The target is a NUDIX domain-containing protein from Actinomycetes.

Target sequence: MDPERTNEQTKWTIHGERVIDDTRRLKLSIASVELPDGVRFEQYVLRMPKSAIMVVLDDALENVLMMWRHRFIIDRWVWELPGGYVDPGEEPGVTAAREVEEETGWRPRTVEPLVSLQPTVGSADAETLLFLSRGAEYIGDAVDINEAERVAWVPLASVRERIAKGEIVGASSQVGLLHVLAFPPERS

Starting binder sequence: MTREERRERLEEALADIRAQQNDPEILARYAEIFGGKDGEYSEERYQQALNALADSVIERLEAL

The two are predicted to dock like this:
């Protein structure tokens, strides 16, 4: 018998999934699940579009472009990175650059891959792709007041303190910022 | 912003996109970092995204 084991021995099995609602951009369902030991139960599952988000650094690579916005579900004002859901048929890097420009009025100079995450992987498929821009140009063409109260260049040096104070709470924002702090981009 | 200033910024944006398309280090990182199931995020897909961004800039230049 093959002594090597595959990843299949502890895999959970989905026997079915019934949609509760998929009319509001997200797909909420209940999955019928079987554990490896044969136990069965039902679990809520949320399936979301991919997100594309960008860490936009200034030309000096010292400050990051952020939005000060209200998040209604937690009723808090927070700093967040710009980005949005990836539309069907659009490449995530295109989404990231477009959302930055539309939400902030700045055009990123580059669209470099940075890191990805699943922020709530036990309950949701919410793949988030983070990109990096080394520099940006102000174009003055768009600022969507529905997305942010203000847009500002936030010093990278202040980020850890702002996280500690609860001003940056979103998983994608923390991951992107902490990744850049841990692996600083180099000047070309 | 004047029309000439806008043109210069768009031309620089296009040059920045082309520089990315010709940088082997950046191209290799797309697939390496994002990976995805069955090679979902390939260098070819990244070039397609960069081409789309370049096309958008070119369209803006043509509209000046």
């Amino acid at each position: 018998m093959d002594p090597e084991r595959t990843n299949e021995q502890t895999k959970w099995t989905i026997h079915g999934e019934r949609v509760i609602d998929d009319t509001r951009r997200l797909k909420l369902s209940i999955a019928s699940v079987e554990l490896p030991d044969g136990v069965r139960f039902e679990q809520y599952v949320l399936r979301m579009p991919k997100s594309a988000i960008m860490v936009v650094l200034d030309d000096a690579l010292e400050n990051v472009l952020m939005m000060w916005r209200h998040r209604f579900i937690i009723d808090r004002w927070v700093w967040e990175l710009p980005g949005g859901y990836v539309d069907p048929g659009e490449e995530p890097g295109v989404t990231a650059a477009r959302e930055v420009e539309e939400e902030t009025g700045w055009r990123p100079r580059t669209v470099e891959p940075l890191v990805s995450l699943q922020p709530t992987v036990g309950s949701a498929d919410a793949e988030t792709l983070l990109f990096l821009s080394r520099g940006a140009e102000y174009i003055g063409d768009a600022v969507d007041i529905n997305e942010a109260e203000r847009v500002a260049w936030v010093p990278l040096a202040s980020v850890r303190e702002r996280i500690a104070k609860g001003e940056i709470v979103g998983a994608s924002s923390q991951v992107g910022l902490l990744h850049v702090l841990a692996f600083p981009p180099e000047r070309s | 912003m004047t029309r000439e200033e806008r043109r210069e910024r768009l031309e620089e944006a296009l040059a920045d996109i082309r520089a990315q398309q010709n940088d082997p280090e950046i191209l290799a990182r797309y697939a390496e970092i994002f990976g995805g199931k069955d090679g979902e995020y390939s260098e070819e897909r990244y070039q397609q995204a960069l081409n789309a961004l370049a096309d958008s800039v070119i369209e803006r230049l043509e509209a000046l």

All structures and effects reported here were computed, not measured, with each effect reflecting how a prediction model rated the interface.

## Variant 1: E12D, Y46I and R60N

Swapping E12D, Y46I and R60N into the starting binder, the initial baseline, made predicted affinity much lower. In helix 3, Y46 had hydrogen-bonded to the backbone of target V111 and R60 had formed a salt bridge with target E101, while E12 in helix 1 lay near the like-charged target E137. The variant could not be placed reliably. Losing the hydroxyl or the positive charge may have mattered, but the effects were not separable.

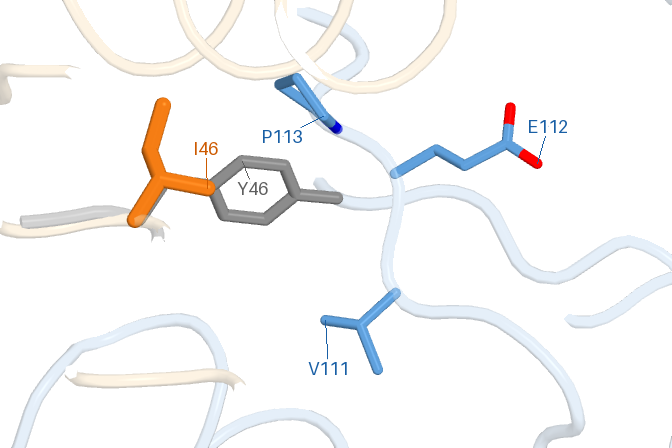
Y46I laid onto the baseline pose, with the old side chain in gray, the new one in orange and target V111, E112 and P113 in blue. Each close-up shows one of several predicted models, with close polar atoms joined by dashes; the discussion ignores those that don't recur across predictions.

## Variant 2: Y46K

With Y46K alone, predicted affinity was much lower. No dependable pose emerged to show what replaced the hydrogen bond to target V111. Lysine can also donate hydrogen bonds, but its flexible, charged chain was probably a poor substitute for a rigid ring holding a hydroxyl against the target backbone.

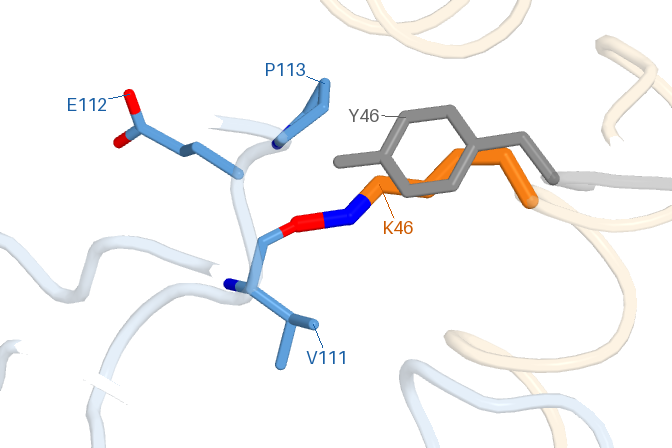
Y46K beside target V111, E112 and P113.

## Variant 3: D16N

The helix 1 swap D16N lowered predicted affinity. The aspartate had rested against target R109 and formed a salt bridge with it, whereas the variant's placement was uncertain. Asparagine has nearly the same size but no charge, which suggests that attraction to this loop arginine was useful.

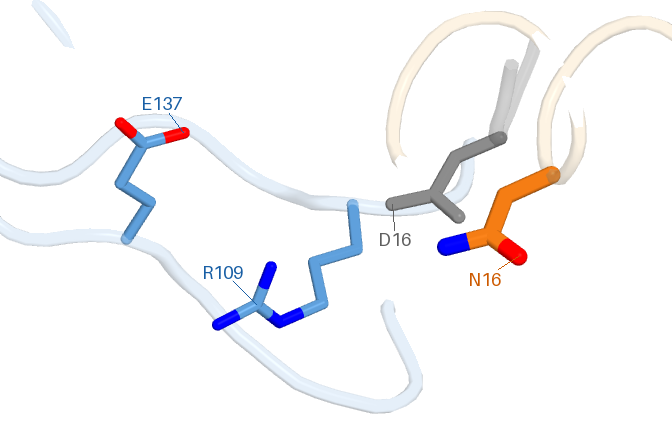
D16N with target R109 and E137.

## Variant 4: I26N, R29D and I33V

Together, I26N, R29D and I33V in helix 2 gave higher predicted affinity, and this variant became the baseline. Binder position 26 only grazed target E112 and P113, before and after. R29D gave up a salt bridge with target E112 but also removed a positive charge near target R134. V33 kept isoleucine's contacts with target P113 and L114 and added V115 on the same strand. Elsewhere, binder Y41 lost its hydrogen bond to target K50.

Reduced repulsion or a closer fit of the smaller valine could explain the gain, though no swap was tested alone.

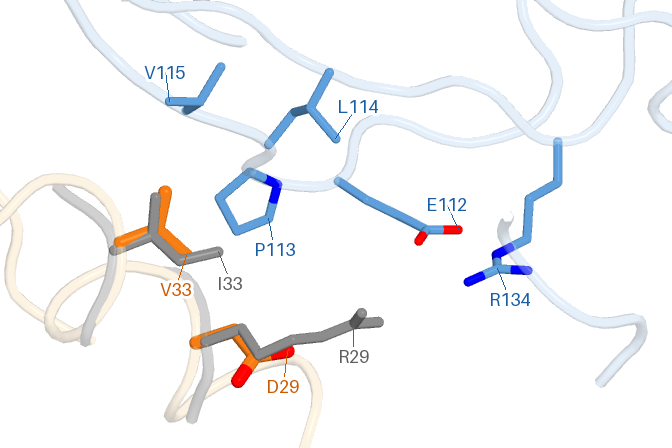
I33V and R29D with target E112, P113, L114, V115 and R134.

## Variant 5: N26E

N26E left predicted affinity far below the new baseline. The asparagine had made only glancing contact with target E112 and P113, and the variant had no reliable pose. Since both isoleucine and asparagine had been accommodated, a plausible cause was the added negative charge near target E112 and binder D29.

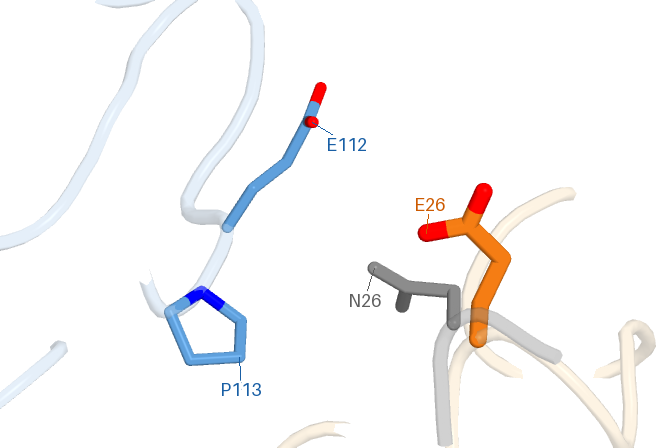
N26E near target E112 and P113.

## Variant 6: A49Y

Predicted affinity fell sharply with A49Y in helix 3. The alanine's methyl group had sat against target E91, in the loop just before a target helix. The tyrosine variant could not be positioned with confidence, perhaps because so large a ring did not fit where the two proteins came close.

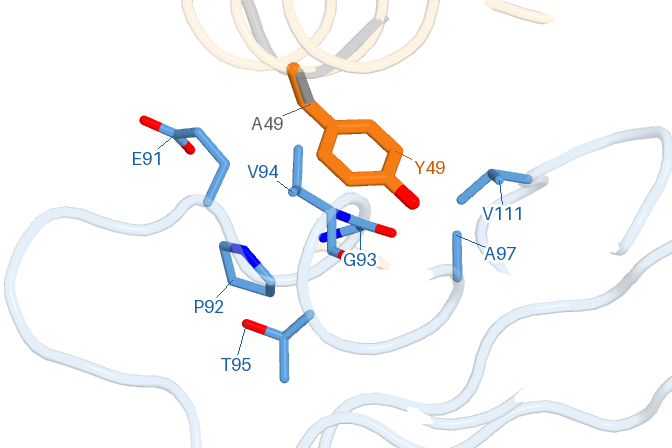
A49Y overlaid on the baseline pose, with target residues including E91, G93, V94 and V111.

## Variant 7: A49L

A49L, at the same binder position, gave much lower predicted affinity. Alanine's contact with target E91 again gave way to an uncertain complex. With an aliphatic and an aromatic replacement both faring badly, limited space was the simplest explanation, and A49 stayed.

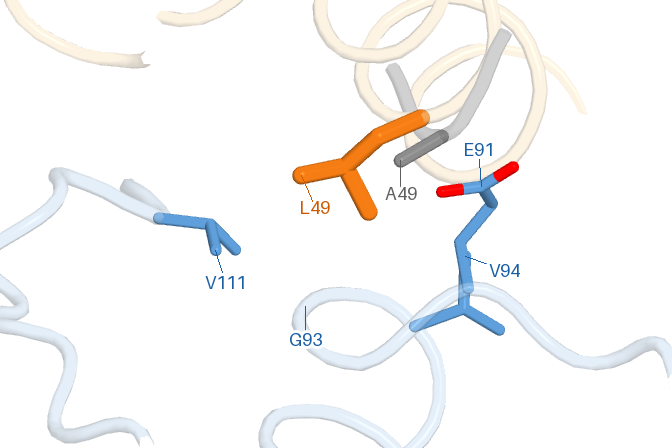
A49L among target E91, G93, V94 and V111.

## Variant 8: Y41K

In the binder loop between helices 2 and 3, Y41K lowered predicted affinity greatly. The baseline tyrosine lay against target K50, E127 and L129 and hydrogen-bonded to E127. Lysine could in principle have paired with that glutamate, but no trustworthy pose resulted. It probably sacrificed the ring's packing while bringing a like charge toward target K50.

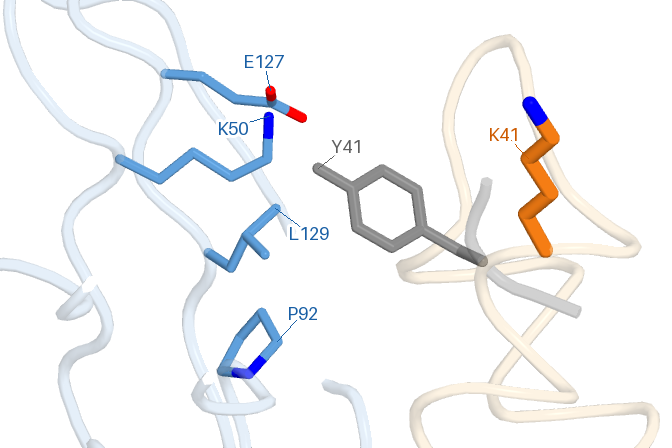
Y41K superimposed on the baseline pose, with target K50, P92, E127 and L129.

## Variant 9: A52I

Predicted affinity was higher with A52I in helix 3, and the swap joined the baseline. Alanine had scarcely reached V94 on the target helix, whereas isoleucine packed against it. The larger hydrophobic side chain likely filled spare room, something binder position 49, about a turn away, had seemed to lack.

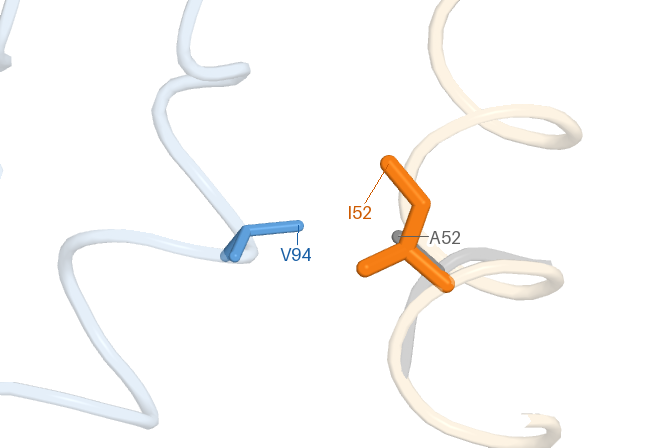
A52I beside target V94.

## Variant 10: R45M

The helix 3 swap R45M made predicted affinity much lower. Arginine had both leaned on target E91 and formed a salt bridge with it. Methionine preserved the packing but could not pair with the carboxylate, so the charge appeared to be the valuable part of this contact.

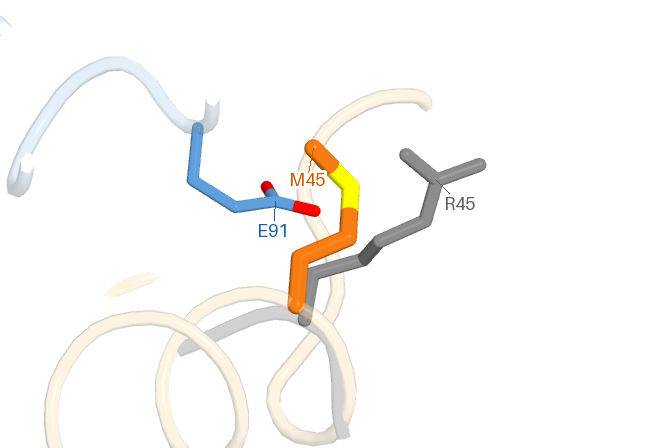
R45M beside target E91.

## Variant 11: R9A

R9A in helix 1 left predicted affinity essentially unchanged and was not carried forward. Although R9 had hydrogen-bonded to the backbone of target Y138 in the starting design, in this baseline it only brushed target E137 and Y138. Alanine retained a light touch on E137. Elsewhere, binder D16 gained packing against target R109, and binder V33 lost it against target V115. The arginine seemed to contribute little in this setting.

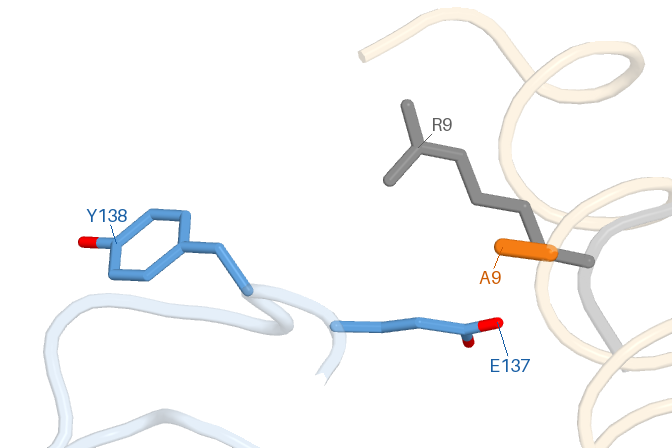
R9A with target E137 and Y138.

## Variant 12: A13E, V33W and V57D

Combining A13E, V33W and V57D, one in each binder helix, brought predicted affinity far lower. A13 and V57 had been at the edge of contact with target R107, while V33 nestled against target P113, L114 and V115. The variant's pose was unresolved. Tryptophan may have been too bulky for that strand surface, but either new acidic side chain could also have been responsible.

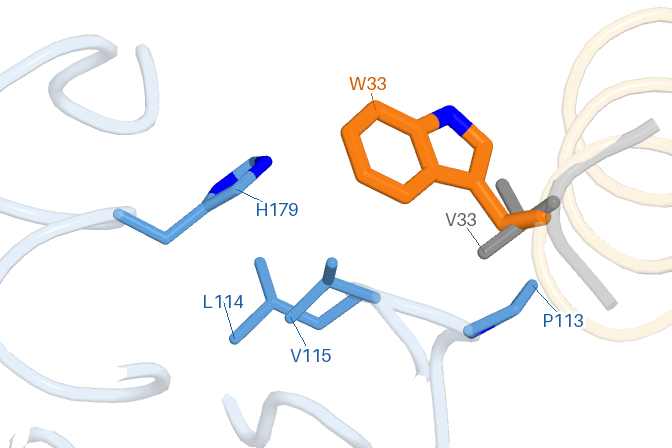
V33W laid onto the baseline pose, with target P113, L114, V115 and H179.

## Variant 13: Y30M

With Y30M in helix 2, predicted affinity dropped steeply. Tyrosine had packed against target P113 and F131, and the methionine variant had no well-defined placement. Aromatic rings pair well with both proline and phenylalanine, so this patch probably needed a flat, rigid partner as well as a hydrophobic one.

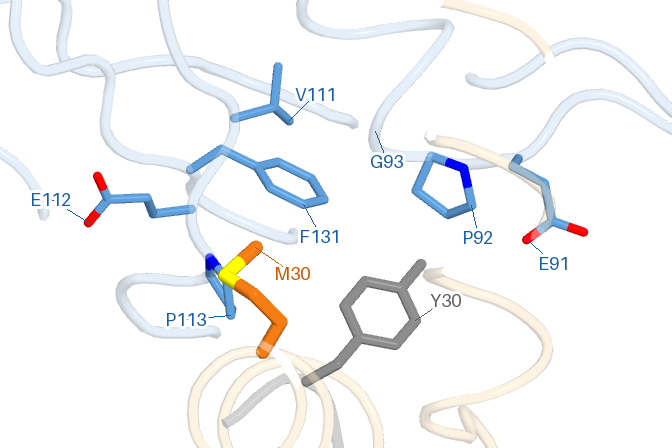
Y30M overlaid on the baseline pose, with target residues including V111, E112, P113 and F131.

## Variant 14: A13V

A13V in helix 1 raised predicted affinity and was adopted into the baseline. Where alanine had only skimmed target R107, valine packed against target R107, R109 and E137. Although charged at their tips, these side chains have hydrocarbon stems that may have suited a small hydrophobic partner.

The binder's N-terminal end also engaged target I139: M1 and L10 packed against it, and R6 hydrogen-bonded to its backbone. Binder V33 lost its packing with target V115. The benefit may therefore have come partly from better seating of helix 1 as a whole.

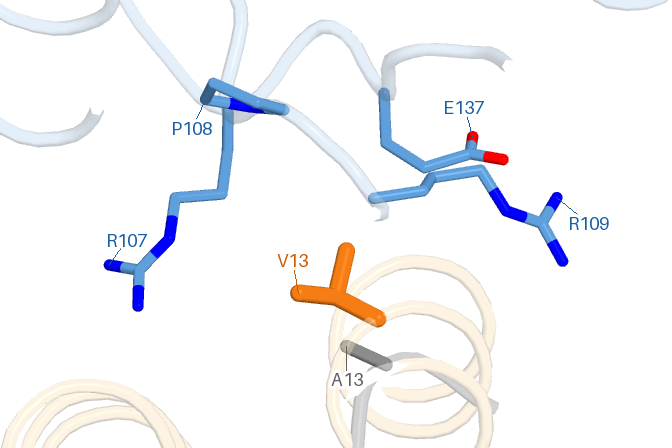
A13V among target R107, P108, R109 and E137.

## Variant 15: V13A, D23N and L53Y

The variant carrying V13A, D23N and L53Y had much lower predicted affinity. Back at alanine, binder position 13 made only faint contact with target R109. Binder M1 and L10 lost their packing against target I139, and binder R9 lost the hydrogen bond to target Y138 that it had regained in this baseline. Position 23, in a binder loop, had no consistent target contact in either form.

In helix 3, L53 had packed against target V94, A97 and V111. Tyrosine lost V94, packed against target R107 and P108, and exchanged a backbone hydrogen bond with R107 for a bond to the backbone of P108. Undoing A13V probably contributed to the drop, leaving the effect of L53Y itself unknown.

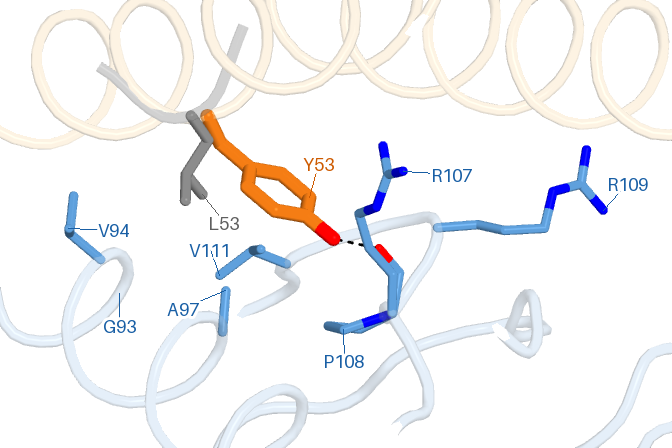
L53Y with target residues including V94, A97, R107, P108 and V111.

## Variant 16: V33N

Predicted affinity was far lower after V33N in helix 2. Valine had lain against target P113 and L114, and the asparagine variant could not be placed with any certainty. The two side chains are similar in size, so a polar amide facing a nonpolar surface was the likely problem.

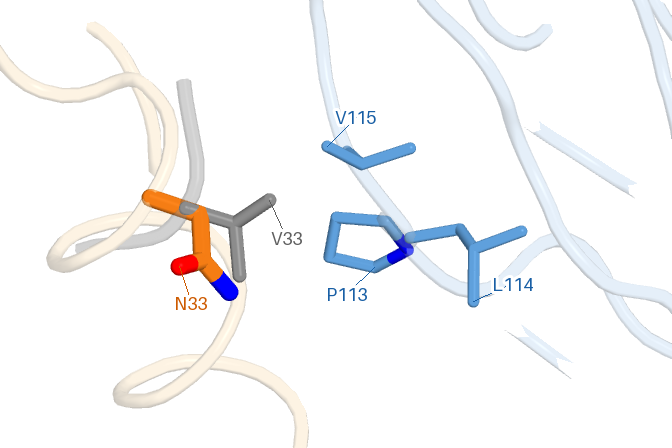
V33N superimposed on the baseline pose, with target P113, L114 and V115.

## The resulting design

The best design was variant 14, which carried I26N, R29D, I33V, A52I and A13V and had much higher predicted affinity than the starting binder.

Final binder sequence: MTREERRERLEEVLADIRAQQNDPENLADYAEVFGGKDGEYSEERYQQALNILADSVIERLEAL

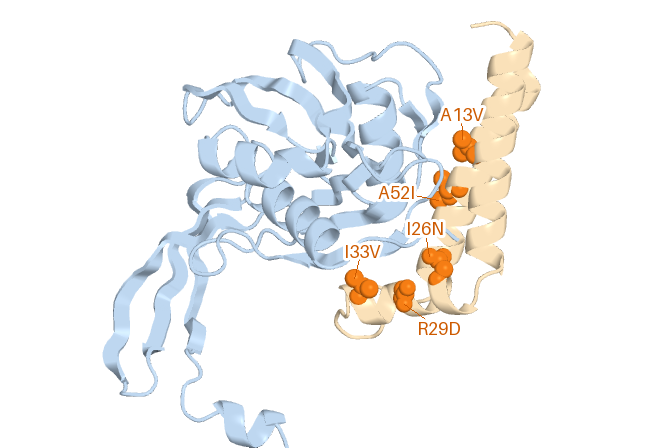
The whole final complex, with the target in pale blue, the binder in pale orange and side chains that differ from the start as orange spheres.

## What the predictions favored

The predictions favored aromatic binder residues over the target surface formed by P113, L129 and F131. Y30 supplied a ring for packing, while Y41 and Y46 combined packing with hydrogen bonds to target E127 and the V111 backbone, respectively. Binder F34 covered the same surface and Q20 also bonded to the V111 backbone, but neither was varied.

Around these, the preference was for nonpolar binder side chains sized to the space: valine at 13 against target R107, R109 and E137, a compact aliphatic residue at 33, alanine at 49, and isoleucine at 52, which joined L53 on target V94. Single swaps supported keeping an acid at binder position 16 for target R109 and a base at 45 for target E91. The salt bridges from binder E12, E40 and R60 to target R109, K50 and E101, respectively, were never tested in isolation.

The changes to avoid, by these predictions, were replacing the interface tyrosines with flexible side chains, neutralizing D16 or R45, adding bulk at binder position 49, and placing a polar group at 33 or a negative charge at 26.